# Fitting a minibinder to the acidic helices of ParE

How does a small protein grip a surface where leucines and alanines lie among aspartates and glutamates? Nonpolar groups tend to seek cover, while carboxylates need water or a polar partner. This is the problem posed by a site on the plasmid stabilization system protein ParE from Verrucomicrobiales.

Target sequence: MSSFELTYLADQDLEGIALYTLERWDEDQADKYLSAFDTHFEEIAEGYLHTRSFFKHRDDVRFSKCQKHVVFHLVREDEPPLILAVFHESMELMSRLKNRLEELD

Starting 72-residue minibinder: QKSPRMLRVLILHEQQKADPEERIKIARILEEISGLKVKLVNGQPTKEGLRAVMAKMSKAQIEEALAKARAL

The predicted pose of the binder on its target:
Amino acid sequence: MSSFELTYLADQDLEGIALYTLERWDEDQADKYLSAFDTHFEEIAEGYLHTRSFFKHRDDVRFSKCQKHVVFHLVREDEPPLILAVFHESMELMSRLKNRLEELD
Amino acid sequence: QKSPRMLRVLILHEQQKADPEERIKIARILEEISGLKVKLVNGQPTKEGLRAVMAKMSKAQIEEALAKARAL
Repeated sequence: MSSFELTYLADQDLEGIALYTLERWDEDQADKYLSAFDTHFEEIAEGYLHTRSFFKHRDDVRFSKCQKHVVFHLVREDEPPLILAVFHESMELMSRLKNRLEELD
Repeated sequence: QKSPRMLRVLILHEQQKADPEERIKIARILEEISGLKVKLVNGQPTKEGLRAVMAKMSKAQIEEALAKARAL
């Protein structure tokens, strides 16, 4: 019984972030950085976070910031929020998310 | 205590650091503990193959695998 769900690609985003962090820092720092995302996802699921609509024409794709990354999720009726992507804040977020959504279709 | 996702990342990191012979040994450790097979491409395990097996392993099984991989 999960309070949130990740797409396969969002899970790979987190793995890539953690592997990058391991190469730059140490295991303890990588674990802390990665664990902050789990806390953030729980807060999304419980409705504790202020999130914003990303697209002008739909309100179900939301975003929020965690550390140096932007978390995208889908609000679903009668299902847990679905984590779509975790992108670094410096990326071209509109194009990246549009491509991600096409891959998930 | 580390999350299952962090434990999987640590195994992938050990795989990334390993030479080709040790990569096969890590895959064999996962197979022995899980009872599943790791897909090989050109005689080598892939990250995708390792992910597929680890997705079906318990946290305790992944912890055991990591300890054995680090003991190589």

All structures and binding effects here are computed, not measured. Each trial makes substitutions in the binder and is compared with the parent, the best design up to that point.

## Around the target's L22 and E27

Trial 1. R70, in binder helix 4, forms a salt bridge with the target's E27. Is the R70K variant the better binder?

Prediction: No, it is comparable, and the parent stays. Lysine keeps the bridge, so either positive side chain seems to serve.

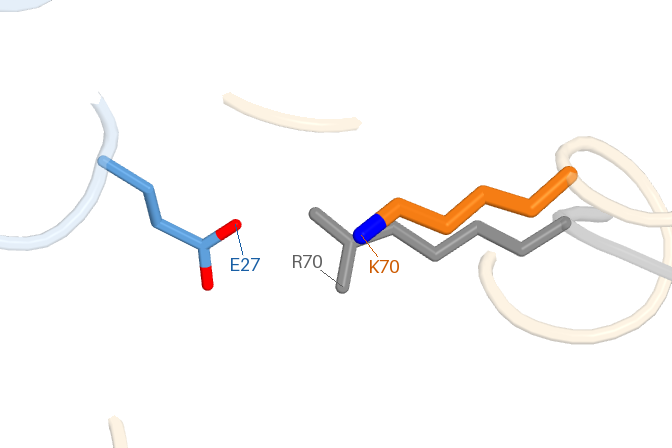
R70K beside the target's E27, with the old side chain gray, the new one orange and target residues blue. Only one of the repeated predictions is pictured each time, with dashes for its possible hydrogen bonds; a bond that most other predictions lack is treated as absent in the text.

Trial 2. H13, in binder helix 1, rests against the target's L19 and L22. What is the binding outcome of H13F?

Prediction: An improvement, so F13 is carried forward. Phenylalanine keeps both leucine contacts and also reaches the target's E23. Its larger, less polar ring probably covers this patch more fully.

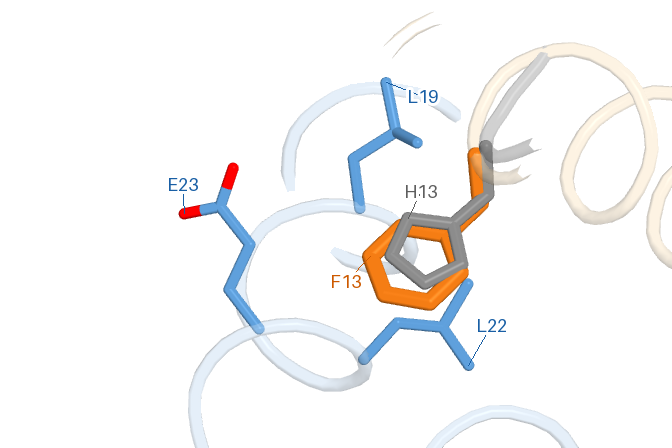
H13F with the target's L19, L22 and E23.

Trial 3. L10, also in helix 1, lies against the target's L22 and E27. Does L10I give the target a stronger partner?

Prediction: No, a weaker one. Isoleucine touches E27 but loses L22, and contacts shift elsewhere along the helix. Branching closer to the backbone may give it the wrong shape to reach both.

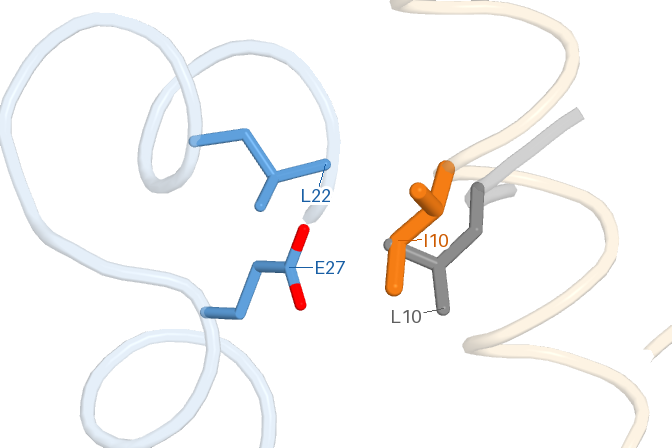
L10I with the target's L22 and E27.

## Helix 1 and its neighbors

Trial 4. The binder's R5 forms salt bridges with the target's D11 and D38 and touches L14 and L34, while its V9 meets E15, A18 and L19. If the parent acquires R5Q and V9I, which way does binding move?

Prediction: Sharply downward. The binder adopts a different pose, with both new residues against the target's L22 and E27. Losing the arginine's bridges could release the helix, though this trial cannot separate the two substitutions.

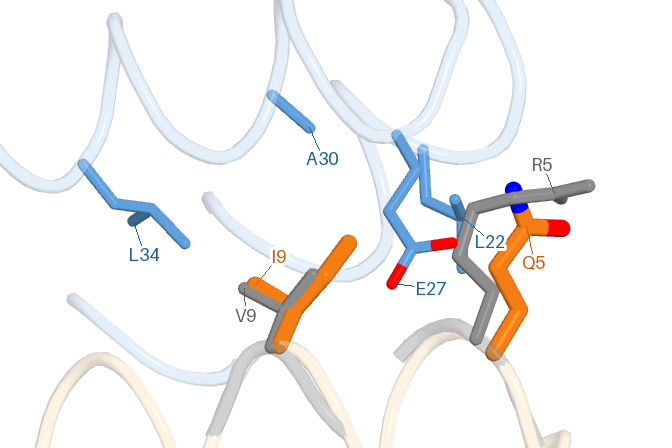
R5Q and V9I near the target's L22, E27, A30 and L34, with the old binder laid onto the new pose.

Trial 5. In the parent, M6 contacts the target's E27, A30, D31 and L34. Is binding diminished in the M6F variant?

Prediction: No, it is enhanced, and F6 joins the parent. The ring keeps those contacts and adds the target's L22. A broad, rigid side chain plausibly fills the space better than methionine, even though the binder's R8 loses a salt bridge to the target's D11.

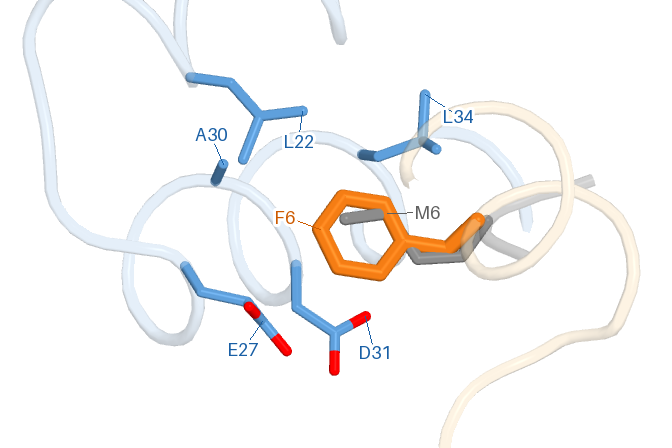
M6F with the target's L22, E27, A30, D31 and L34.

Trial 6. The binder's L10 still spans the target's L22 and E27. Would you expect L10Q to loosen its hold?

Prediction: Yes, considerably. Glutamine gains a hydrogen bond to E27 but gives up L22. Both replacements tried here lose that leucine, suggesting that covering it matters more than adding a polar bond.

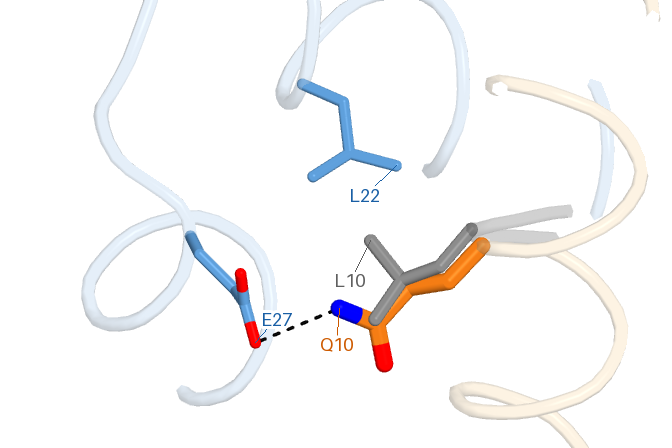
L10Q with the target's L22 and E27.

Trial 7. K47, in binder helix 3, only grazes the target's L19, and the binder's R70 pairs with E27. Is the variant with K47R and R70K the better binder?

Prediction: No, it is worse. R47 brushes the target's E15 and L19, and K70 keeps the bridge. R70K alone was neutral in an earlier parent, which casts suspicion on K47R, but the contacts offer no clear explanation.

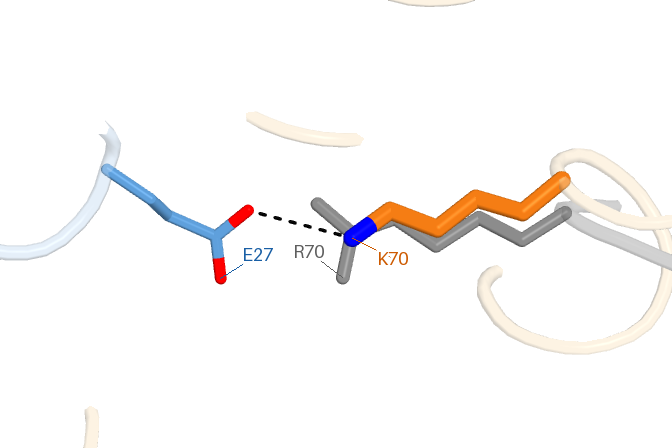
R70K, one of this trial's two substitutions, beside the target's E27.

## Facing the target's L19 and its surroundings

Trial 8. The binder's F13 covers the target's L19, L22 and E23. What does F13L do to binding?

Prediction: It brings a large reduction. Leucine keeps the two leucine contacts but loses E23, and the binder's Q16 loses its hydrogen bond to that glutamate. Nonpolar character alone seems insufficient, and a flat ring may fit better.

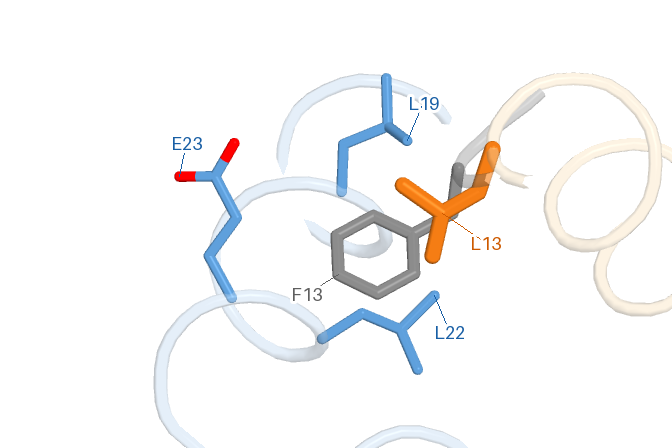
F13L with the target's L19, L22 and E23.

Trial 9. With F13 still on those three residues, does F13K give the target a stronger partner?

Prediction: No, a much weaker one. Lysine touches the target's L22 and hydrogen-bonds to its backbone, but loses L19 and forms no bridge with E23. A flexible, charged chain is probably a poor cover for this patch.

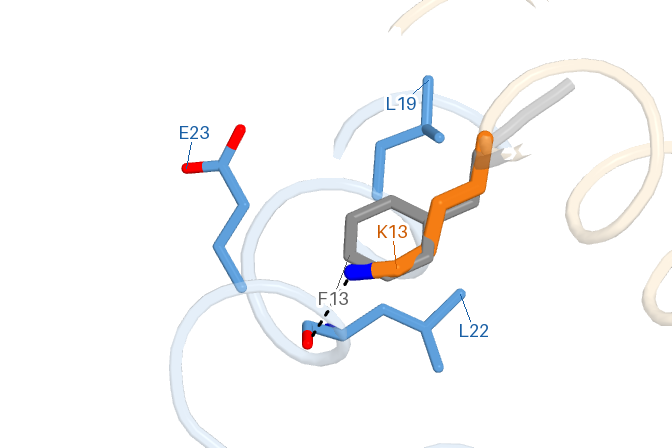
F13K with the target's L19, L22 and E23.

Trial 10. The binder's V9 sits against the target's E15, A18 and L19, and its R70 bridges to E27. Where does binding go with V9T and R70L?

Prediction: Downward. Threonine keeps A18 and L19 but loses E15, while L70 makes no lasting contact with the target. A hydroxyl on a nonpolar patch, the missing salt bridge, or both could be responsible.

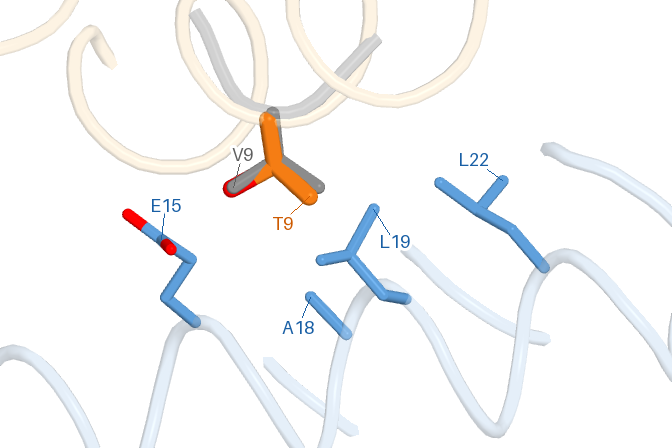
V9T with the target's E15, A18, L19 and L22.

Trial 11. The binder's F6 nestles among the target's L22, E27, A30, D31 and L34. Does F6Y diminish binding?

Prediction: Yes, greatly. Tyrosine hydrogen-bonds to the backbone of E27 and keeps D31 and L34, but loses L22 and A30. K2, in a binder loop, also loses its salt bridge to E27. Accommodating the hydroxyl apparently pulls the ring off its nonpolar seat.

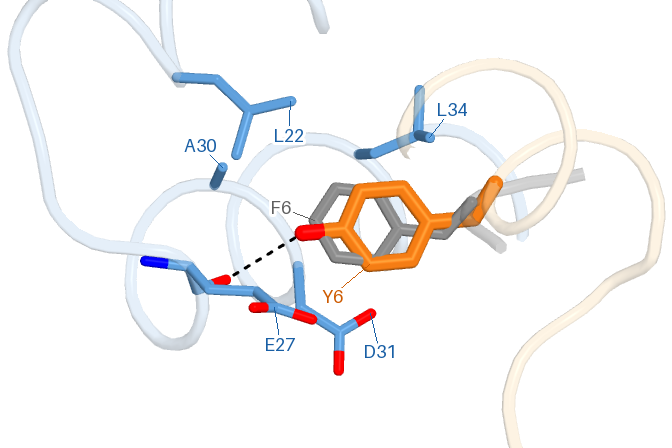
F6Y with the target's L22, E27, A30, D31 and L34.

Trial 12. In helix 1, L12 leans on the target's E15, and Q16 hydrogen-bonds to E23. Would L12W with Q16R loosen the binder's hold?

Prediction: Yes, markedly. W12 contacts the target's L19 in place of E15, R16 forms a salt bridge with E23, and the binder's K47 gains one with E15. These contacts look favorable and do not explain the loss, which cannot be assigned to either substitution.

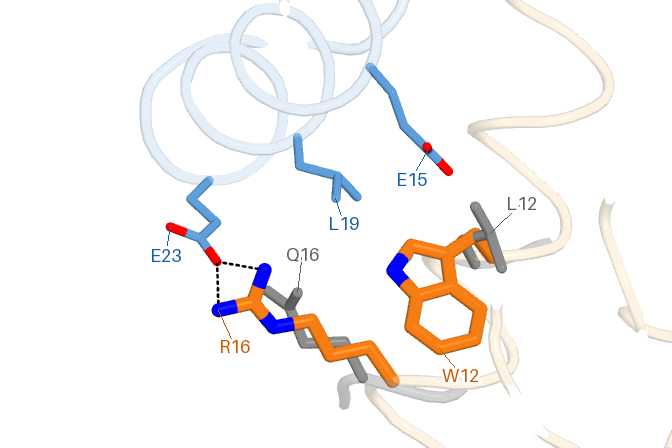
L12W and Q16R with the target's E15, L19 and E23.

## Around the target's D11, E15 and L34

Trial 13. The binder's R5 bridges the target's D11 and D38. Is the R5Y variant the better binder?

Prediction: No, it is far worse. Tyrosine touches the target's L34 and hydrogen-bonds to the backbone of E15, but both salt bridges vanish. Together with trial 4, this suggests that the two aspartates need a positive partner.

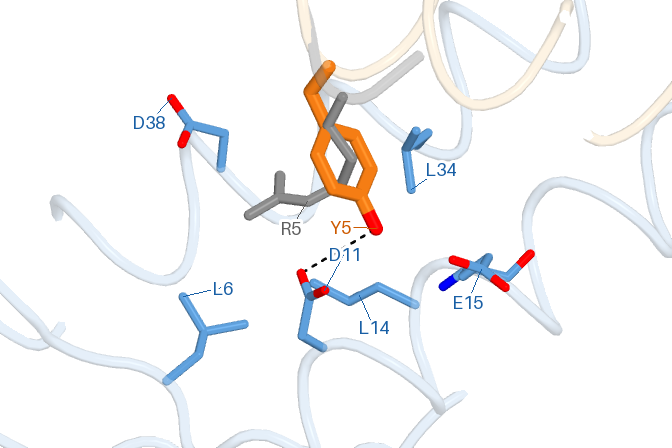
R5Y with the target's L6, D11, L14, E15, L34 and D38.

Trial 14. The binder's V9 touches the target's E15, A18 and L19, and its F13 touches L19, L22 and E23. What is the outcome of V9W with F13H?

Prediction: An improvement, and both are carried forward. W9 leaves L19 but spreads across the target's L14, E15, A18 and L34. H13 rests on L22 and hydrogen-bonds to E23 as the binder's Q16 loses that bond, and its K2 gains a bridge to D28. Tryptophan's wider coverage is a plausible cause, but the two substitutions arrive together.

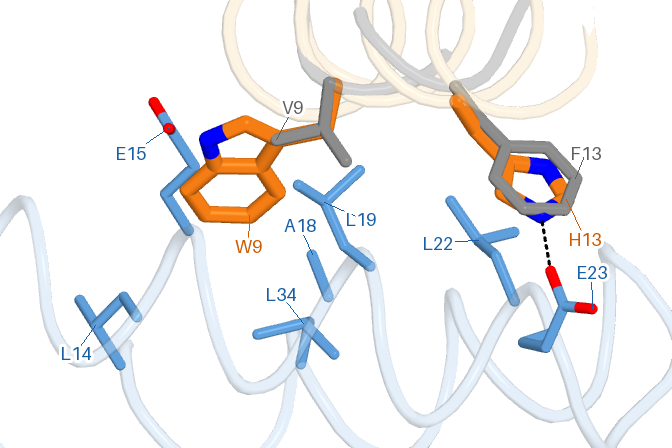
V9W and F13H with the target's L14, E15, A18, L19, L22, E23 and L34.

Trial 15. The binder's L12 lies against the target's E15. Does L12R give the target a stronger partner?

Prediction: No, a far weaker one. Arginine does form a salt bridge with E15, so the contacts alone do not explain the drop. The binder's R51 already pairs with that glutamate, and a second charge may add little while costing leucine's snug fit.

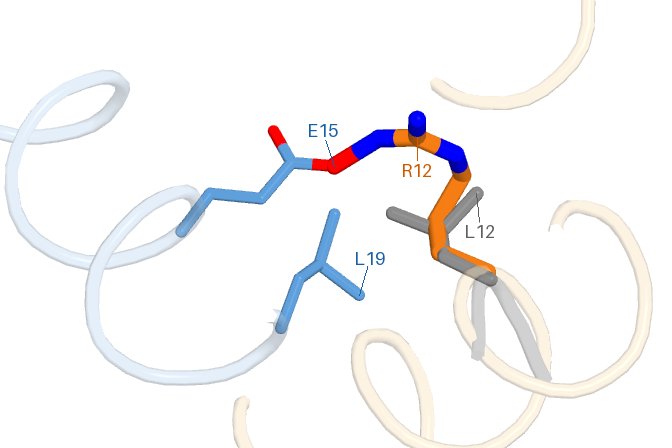
L12R with the target's E15 and L19.

Trial 16. The binder's W9 spans the target's L14, E15, A18 and L34. If the parent acquires W9I, which way does binding move?

Prediction: Downward, so W9 stays. Isoleucine touches E15, A18 and L19, as valine did, and misses L14 and L34. With H13 unchanged, this supports the inference that tryptophan's reach contributes.

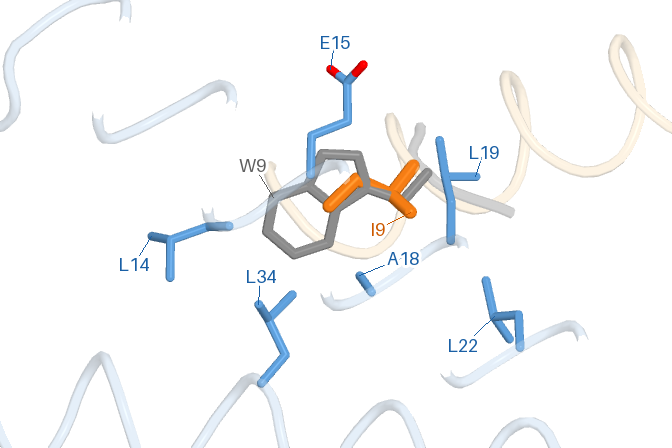
W9I with the target's L14, E15, A18, L19, L22 and L34.

## The whole interface

The best design comes from trial 14 and is predicted to bind far better than the start, with a confidently modelled interface. It carries M6F and V9W, while position 13 has returned to histidine.

Final sequence: QKSPRFLRWLILHEQQKADPEERIKIARILEEISGLKVKLVNGQPTKEGLRAVMAKMSKAQIEEALAKARAL

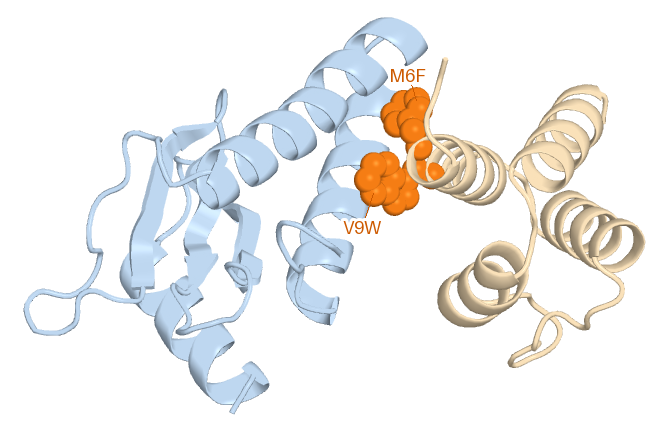
The final complex, with the target pale blue, the binder pale orange and side chains that differ from the start as orange spheres.

The predictions favor a binder whose first helix covers the target's nonpolar patches. That means phenylalanine at position 6 against the target's A30 and L34, tryptophan at 9 across L14, A18 and L34, and leucine at 10 on L22. Position 13 suits a ring near the target's L22 and E23, either phenylalanine or, alongside W9, histidine. Leucine remains preferred at 12.

Around this core, the predictions favor keeping the binder's R5 between the target's D11 and D38, and arginine or lysine at 70 facing E27. The binder's K2 and R51 also form salt bridges, though neither is tested by substitution.

Avoid a hydroxyl on the ring at 6, isoleucine or glutamine at 10, and extra positive charge at 12 or 13. Even on this acidic target, a new hydrogen bond or salt bridge often fails to improve predicted binding when it replaces close nonpolar contact.